# Fitting a helical minibinder to a DUF3077 protein

The target is a DUF3077 domain-containing protein from Pseudomonadaceae, possibly just one domain of it. Its site is a helical surface mixing hydrophobic and charged side chains.

Target sequence: MKAHTQPQAVTRHRGFGDVPRGIPVFAVQQGVPAVDALEYALCMLSAASSQVRAGAEAARDVDDETCKWATYYLLESVEALLSASISGMREEVQ

Starting binder, 65 residues with two helices: MIRRVIPLLKEAIDKFNRVLEKVAIGSPQSIREAISLLKQIIQLLKEAKKLLPMSIEEERRERNN

Computed backbone of the complex, before any changes:
């Protein structure tokens, strides 16, 4: 059985997307294999990096609020995926 | 300030690839190392977000200020 010989950490529930009342709007669902959640997060991080680099190389002002907002929320999602994965991985090690 | 975000994200991606290698090994020690790297990545992302001068809360406060 794969669960016996290769621990498969899964994400833990992690709310994100905070609004002024502090209730998160989104959540990373529990039970996603941590490898899959991390690979998805890497794709989002790569997209954020490409967006920022494209703006800087085009001599475009990347201070456009829409571009900053898009980058900010991509990074927030990556943080949540990593945090949810850490929680799951910590449980597998302990 | 935006140009300083680029090296932070590049470093985060580099560390991220190392995380995936350690998760593939899967030993308890490799997993602890992956967790440490993930925490470092989170700090890099928090720094990058500080260099992006825009947030929902800041936009609301800026209108008030």
């Amino acid at each position: 059985m794969k669960a016996h010989t290769q621990p498969q950490a899964v994400t833990r529930h992690r709310g994100f997307g905070d609004v002024p009342r502090g209730i998160p709007v989104f959540a990373v669902q529990q039970g996603v294999p941590a490898v899959d959640a991390l690979e998805y997060a890497l794709c989002m991080l790569s997209a954020a990096s490409s967006q920022v680099r494209a703006g800087a190389e085009a001599a475009r002002d990347v201070d456009d609020e829409t571009c900053k907002w898009a980058t900010y929320y991509l990074l927030e999602s990556v943080e949540a995926l990593l945090s949810a994965s850490i929680s799951g991985m910590r449980e597998e090690v302990q | 300030m935006i140009r300083r975000v680029i090296p932070l994200l590049k470093e985060a991606i580099d560390k991220f690839n190392r995380v995936l290698e350690k998760v593939a090994i899967g030993s308890p020690q490799s997993i602890r190392e992956a967790i440490s790297l993930l925490k470092q990545i989170i700090q890099l992302l928090k720094e990058a977000k500080k260099l992006l001068p825009m947030s929902i809360e800041e936009e609301r406060r800026e209108r008030n200020n």

All structures and effects on binding here are computed estimates, not measurements. Each mutant alters two binder residues in the template, meaning the best design so far, and is compared with it.

## 1. F16W and K49Y

If the template acquires F16W and K49Y, which way would binding move?

Prediction: Sharply downward, most likely. Binder F16, in helix 1, sits among target L38, A41, L42 and L82, while K49, in helix 2, forms a salt bridge with target E79. The mutant cannot be placed reliably. Tryptophan may crowd the pocket, and tyrosine gives up the charge.

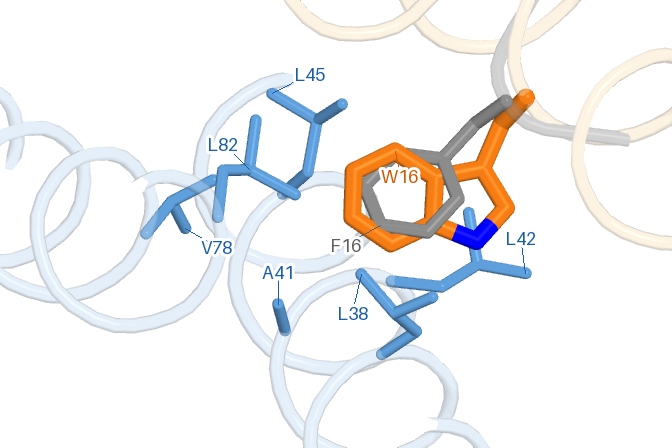
F16W beside target L38, A41, L42 and L82, with the old side chain gray, the new one orange and target residues blue. Only one of the repeated predictions is pictured each time, with dashes for its possible hydrogen bonds; the text counts only contacts that most of the models share.

## 2. L9K and I56L

Do L9K and I56L undermine what the template already does well?

Prediction: Yes, severely. Binder L9 rests against target S49 and L75, and I56, late in helix 2, against target W69 and Y73. No dependable complex emerges. Burying lysine's charge in place of leucine is a plausible cause.

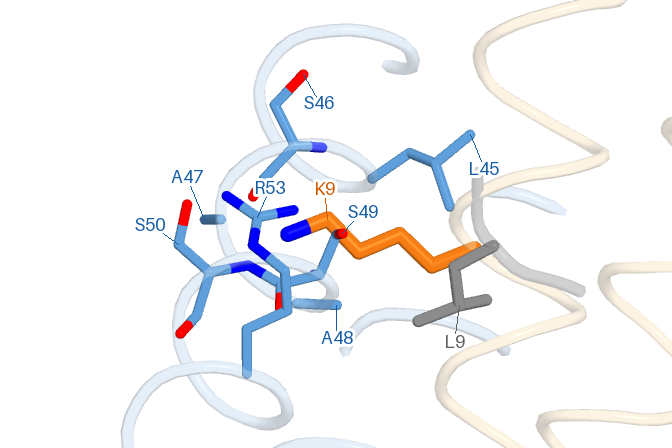
L9K near target L45, S49 and R53, with the mutant laid onto the earlier design's pose.

## 3. I2V and I35L

How do I2V and I35L affect the thermodynamic favourability of binding?

Prediction: It drops steeply. Binder I2 only grazes target V52, whereas valine meets both V52 and K68. Leucine 35 keeps target M89 and R90 and adds I86. Binder K46 loses its salt bridge to target E79, but the contacts hardly explain so large a fall.

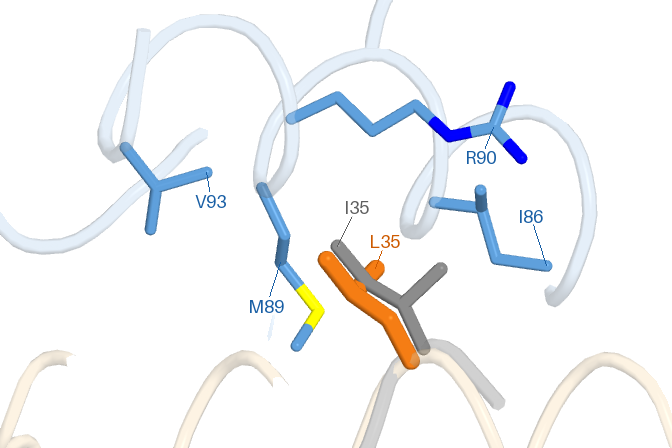
I35L beside target I86, M89, R90 and V93.

## 4. I6F and L52S

In which direction, if any, does binding change for the I6F/L52S mutant?

Prediction: Downward; binding deteriorates. Phenylalanine 6 keeps target R53 but loses V52. Binder L52 lies against target K68, T71 and Y72, while serine merely brushes the first two. Binder I56 also leaves target W69. Reduced hydrophobic coverage probably accounts for the decline.

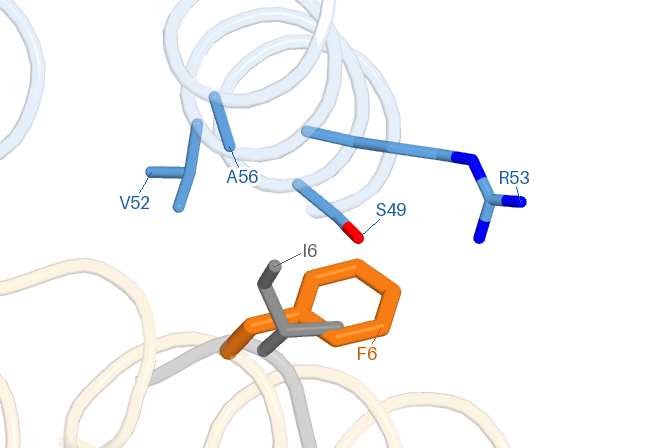
I6F beside target S49, V52, R53 and A56.

## 5. I42P and L52H

Is binding stronger or weaker with I42P and L52H?

Prediction: Much weaker. Binder I42 normally meets target E79 and L82 from within helix 2, which proline could kink. Histidine makes position 52 more polar where it faces target Y72. The mutant's placement is too uncertain to separate these effects.

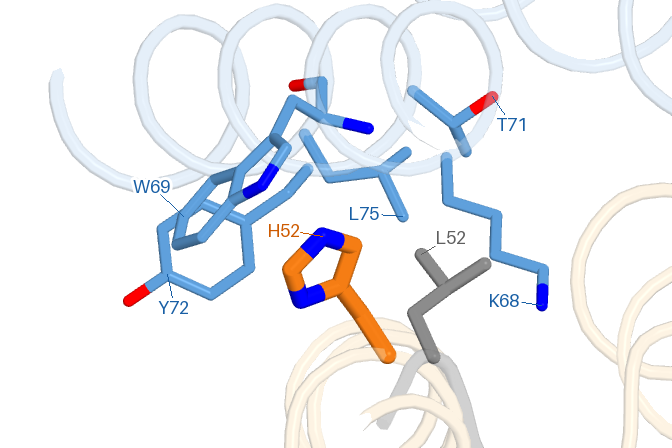
L52H beside target K68, T71, Y72 and L75.

## 6. A34M and M54G

Supposing the template takes on A34M and M54G, where would binding go?

Prediction: Far downward, most likely. Binder A34 skims target M89, and M54 leans on target W69. The mutant finds no convincing position. Methionine may be too large at 34, while glycine removes the side chain at 54 and may loosen the helix.

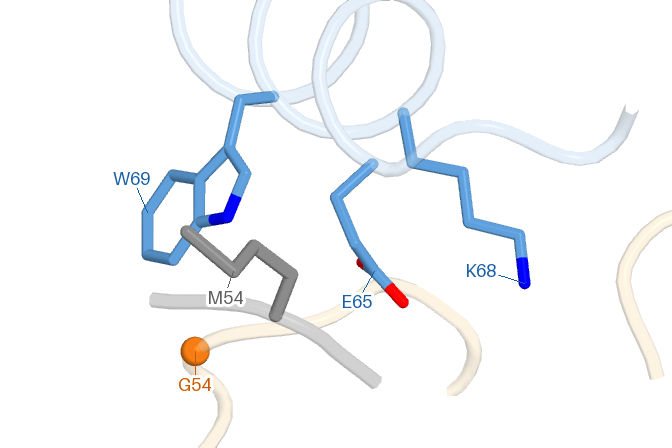
M54G near target E65, K68 and W69.

## 7. L20I and I56L

Does the L20I/I56L pair undermine the template's hold on the target?

Prediction: Yes, it does. Binder L20 lightly touches target L38, E39 and L42, and isoleucine drops L38. At 56, firm contact with target W69 and Y73 becomes glancing contact with E65, K68 and W69. These residues are isomers, so shape seems to matter as well as hydrophobicity.

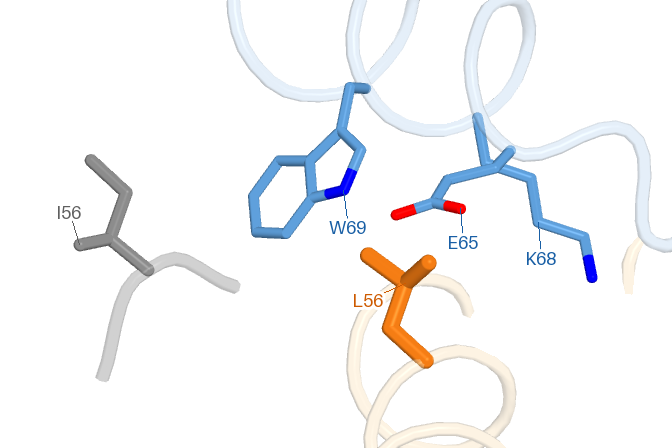
I56L near target E65, K68 and W69, with the old binder laid onto the new pose.

## 8. L9A and L52A

What happens to the favourability of binding with L9A and L52A?

Prediction: It goes down. Alanine 9 loses target L75 and only grazes L45 and S49. Alanine 52 keeps target T71 and Y72 but loses K68. Binder I2 and K49 pick up target K68 and E76 respectively, apparently too little to replace two leucines.

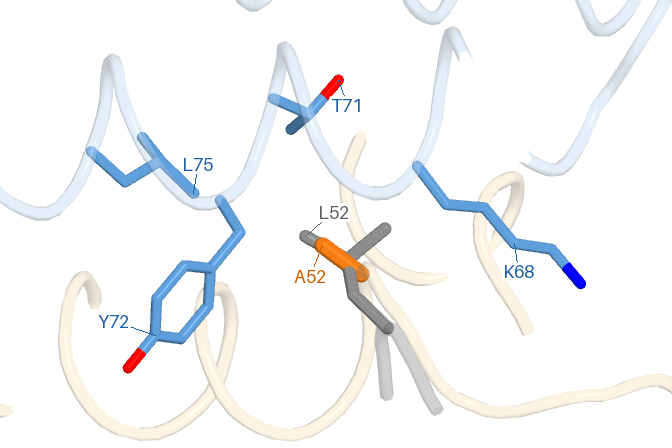
L52A beside target K68, T71, Y72 and L75.

## 9. R3I and I42Q

For the R3I/I42Q mutant, what is the direction of any change in binding?

Prediction: Downward. Isoleucine 3 cannot make arginine's hydrogen bond to the target A56 backbone. Glutamine 42 keeps target L82 and hydrogen-bonds to S83, but leaves E79, as does binder K46. Binder I2 gains target K68, yet the losses evidently weigh more.

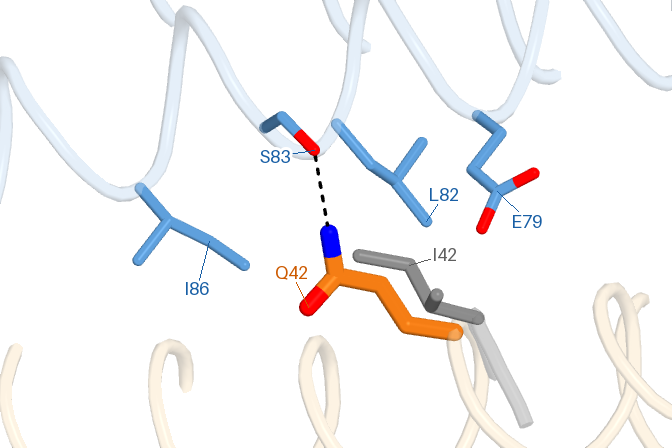
I42Q beside target E79, L82, S83 and I86.

## 10. L20Y and R60M

Which word fits binding with L20Y and R60M: stronger or weaker?

Prediction: Weaker, by a wide margin. Tyrosine 20 replaces light contacts with a hydrogen bond to the target L38 backbone and a closer fit against L42. Methionine 60 loses arginine's faint touch on target P20. These contacts leave the drop unexplained.

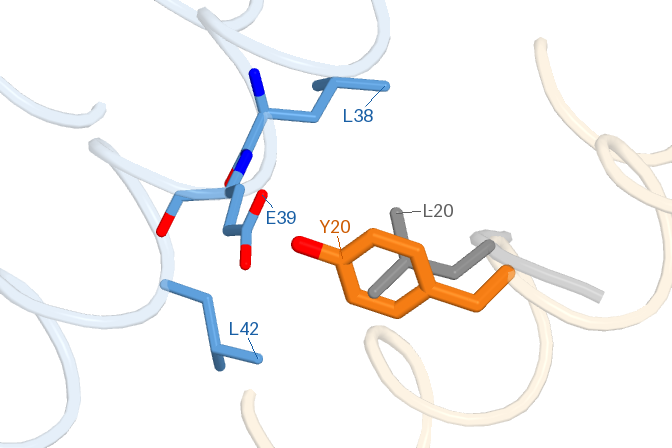
L20Y beside target L38, E39 and L42.

## 11. I2Y and A12F

Were the template to acquire I2Y and A12F, how would binding move?

Prediction: Steeply downward, most likely. In helix 1, binder I2 just reaches target V52, and A12 just reaches target L45. With aromatic rings at both, no trustworthy arrangement appears. A light contact need not mean spare room.

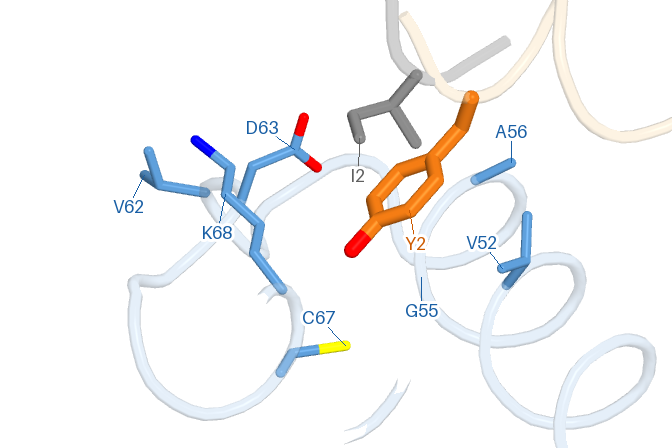
I2Y near target V52, A56 and K68.

## 12. L9Y and I56L

Do L9Y and I56L undercut the template?

Prediction: Yes, heavily. The binder has no reliable placement, so its contacts from 9 to target S49 and L75, and from 56 to W69 and Y73, cannot be followed. Mutant 7 stays docked with I56L, which casts suspicion on the bulky, partly polar tyrosine.

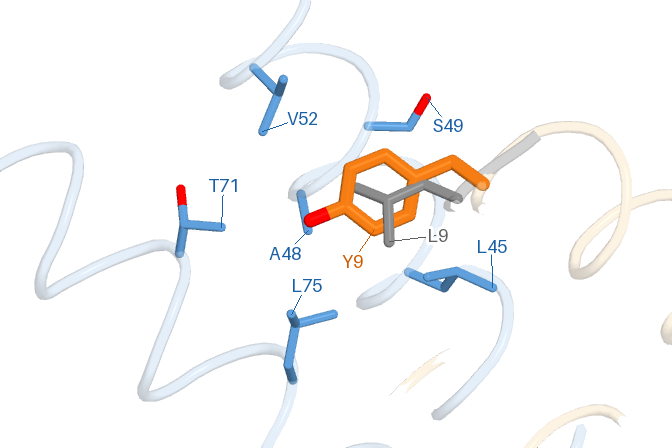
L9Y near target L45, S49, V52 and L75.

## 13. I35V and E57R

How is binding's thermodynamic favourability affected by I35V and E57R?

Prediction: It falls. The shorter valine at binder 35 holds target M89 but loses R90, and binder R32 slips off target V93. Position 57 makes no lasting target contact with either charge. Thinner contact early in helix 2 may be responsible.

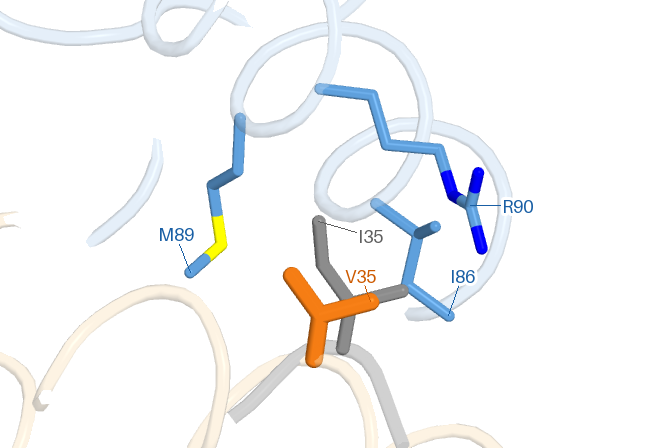
I35V beside target I86, M89 and R90.

## 14. I2H and K49Y

Which direction does binding take in the I2H/K49Y mutant?

Prediction: Downward; it deteriorates greatly. Histidine puts a polar ring where binder I2 grazes target V52, and tyrosine removes the charge paired with target E79. As in mutant 1, the complex is unresolved, making their shared K49Y a suspect, though it is never tested alone.

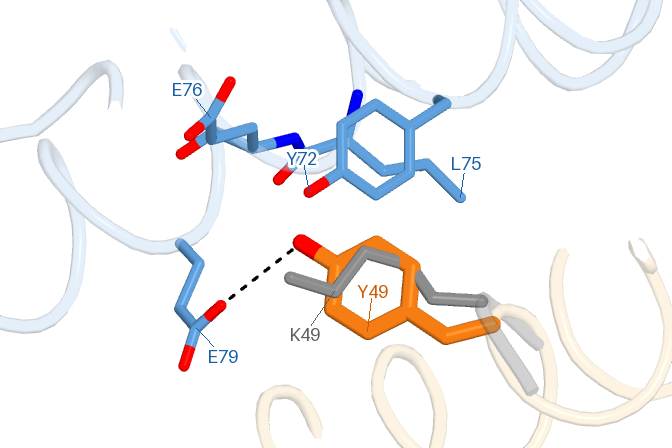
K49Y beside target Y72, L75, E76 and E79.

## 15. F16Y and I56V

Stronger or weaker: how does the F16Y/I56V mutant bind?

Prediction: Far weaker. Tyrosine 16 keeps phenylalanine's neighbours, adds target L45 and hydrogen-bonds to the target L38 backbone. Valine 56, however, loses steady contact, and binder R32 and L38 leave target V93 and M89. The larger ring may wedge the partners apart, or the shortened 56 may be the cost.

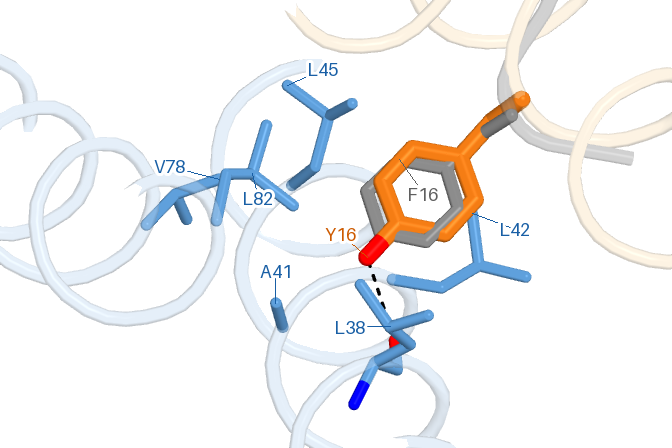
F16Y among target L38, A41, L42, L45 and L82.

## 16. F16L and K49R

If the template gains F16L and K49R, which way would binding shift?

Prediction: Strongly upward, most likely. Leucine 16 keeps target A41 and L42 but releases L38 and L82. Arginine 49 retains target Y72, L75 and E79 and adds a salt bridge to E76. Binder I2, L20 and P53 settle against target K68, L38 and W69 respectively, although binder R32 and L38 each lose a contact.

Leucine may ease crowding, while arginine's broad charged tip can span both glutamates; neither is tested alone. This mutant becomes the template.

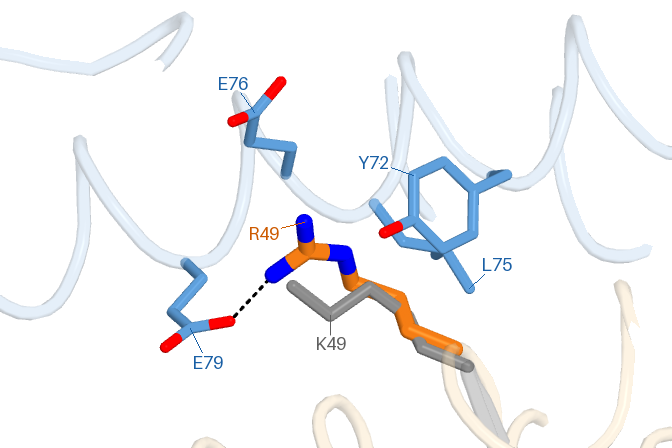
K49R beside target Y72, L75, E76 and E79.

## 17. L9V and L45P

Do L9V and L45P undermine the template's strengths?

Prediction: Yes, they do. Valine 9 trades target L75 for L45. Proline 45 keeps target V78 and E79 and adds L75. Helix 1 gains contacts around target L38 and L42, but binder I31 loses target M89, and binder L38 and I41 lose target L82. Proline may be distorting helix 2.

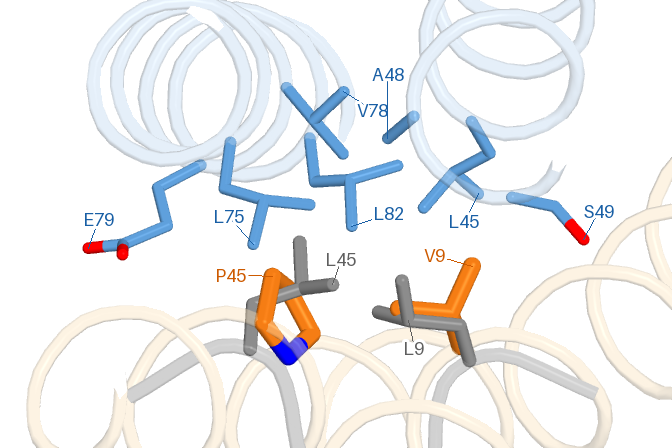
L45P and L9V near target L45, S49, L75, V78 and E79.

## 18. P28D and R49K

What do P28D and R49K do to the favourability of binding?

Prediction: It goes down substantially. Binder 28 only skims target V93 as either residue. Lysine 49 keeps target E79 but loses E76, and binder R63 loses its salt bridge to target E65. Binder L38 regains target L38. The result is consistent with arginine mattering at 49, though P28D could contribute.

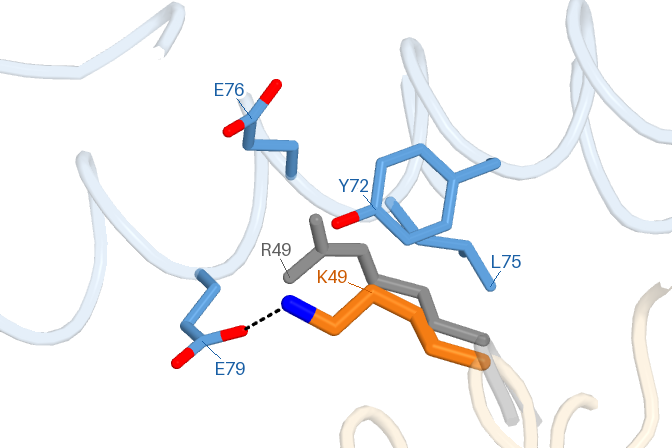
R49K beside target Y72, L75, E76 and E79.

## 19. A24K and L38A

For the A24K/L38A mutant, in which direction does binding change?

Prediction: Upward; binding improves. Binder A24 has no steady contact, but lysine lies along target V35 and forms a salt bridge with E39. Alanine 38 keeps target I86 while giving up L82 and M89. Binder L20 gains target V35 and L42, and V23 gains V35. The new charge pair, the reduced bulk or both may seat helix 1 better. Both mutations are kept.

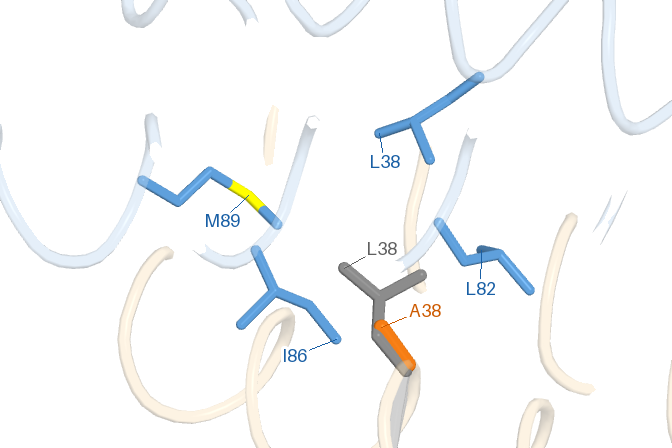
L38A near target L38, L82, I86 and M89.

## What does this target want from a binder?

The best design is mutant 19, carrying F16L, A24K, L38A and K49R. It is predicted to bind far better than the start, with a confidently modelled interface.

Final sequence: MIRRVIPLLKEAIDKLNRVLEKVKIGSPQSIREAISLAKQIIQLLKEARKLLPMSIEEERRERNN

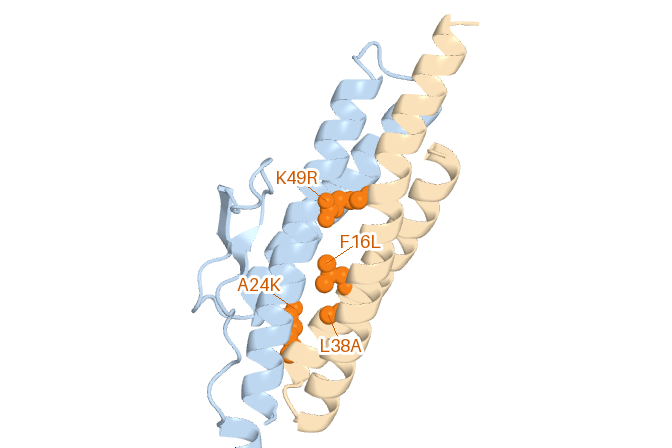
The whole final complex, with the target pale blue, the binder pale orange and side chains that differ from the start as orange spheres.

The predictions favor medium-sized aliphatic side chains along both helices, though paired mutations leave individual contributions uncertain. In helix 1, binder I2, I6, L9, I13, L16 and L20 cover a strip running from target V52 through L45 and L42 to V35. In helix 2, binder I31 and I35 meet target M89, I41 and I42 meet L82, L45 meets V78, and L52 and I56 meet the patch around K68, W69 and Y72. Small alanines suit binder positions 12 and 38.

They also favor positive charges facing the target's glutamates: binder K24 with E39, K46 and R49 with E79, and R60 and R63 with E65. R49 additionally lies against target E76 and hydrogen-bonds to Y72.

The changes to avoid, on these predictions, are bigger rings at binder 16, aromatics at 2, 6, 9, 12, 20 or 49, proline at 42 or 45, and shrinking or making polar the leucines at 9 and 52. Even conservative swaps at 35 and 56 appear only in poorer mutants, and extra contacts alone do not ensure better predicted binding.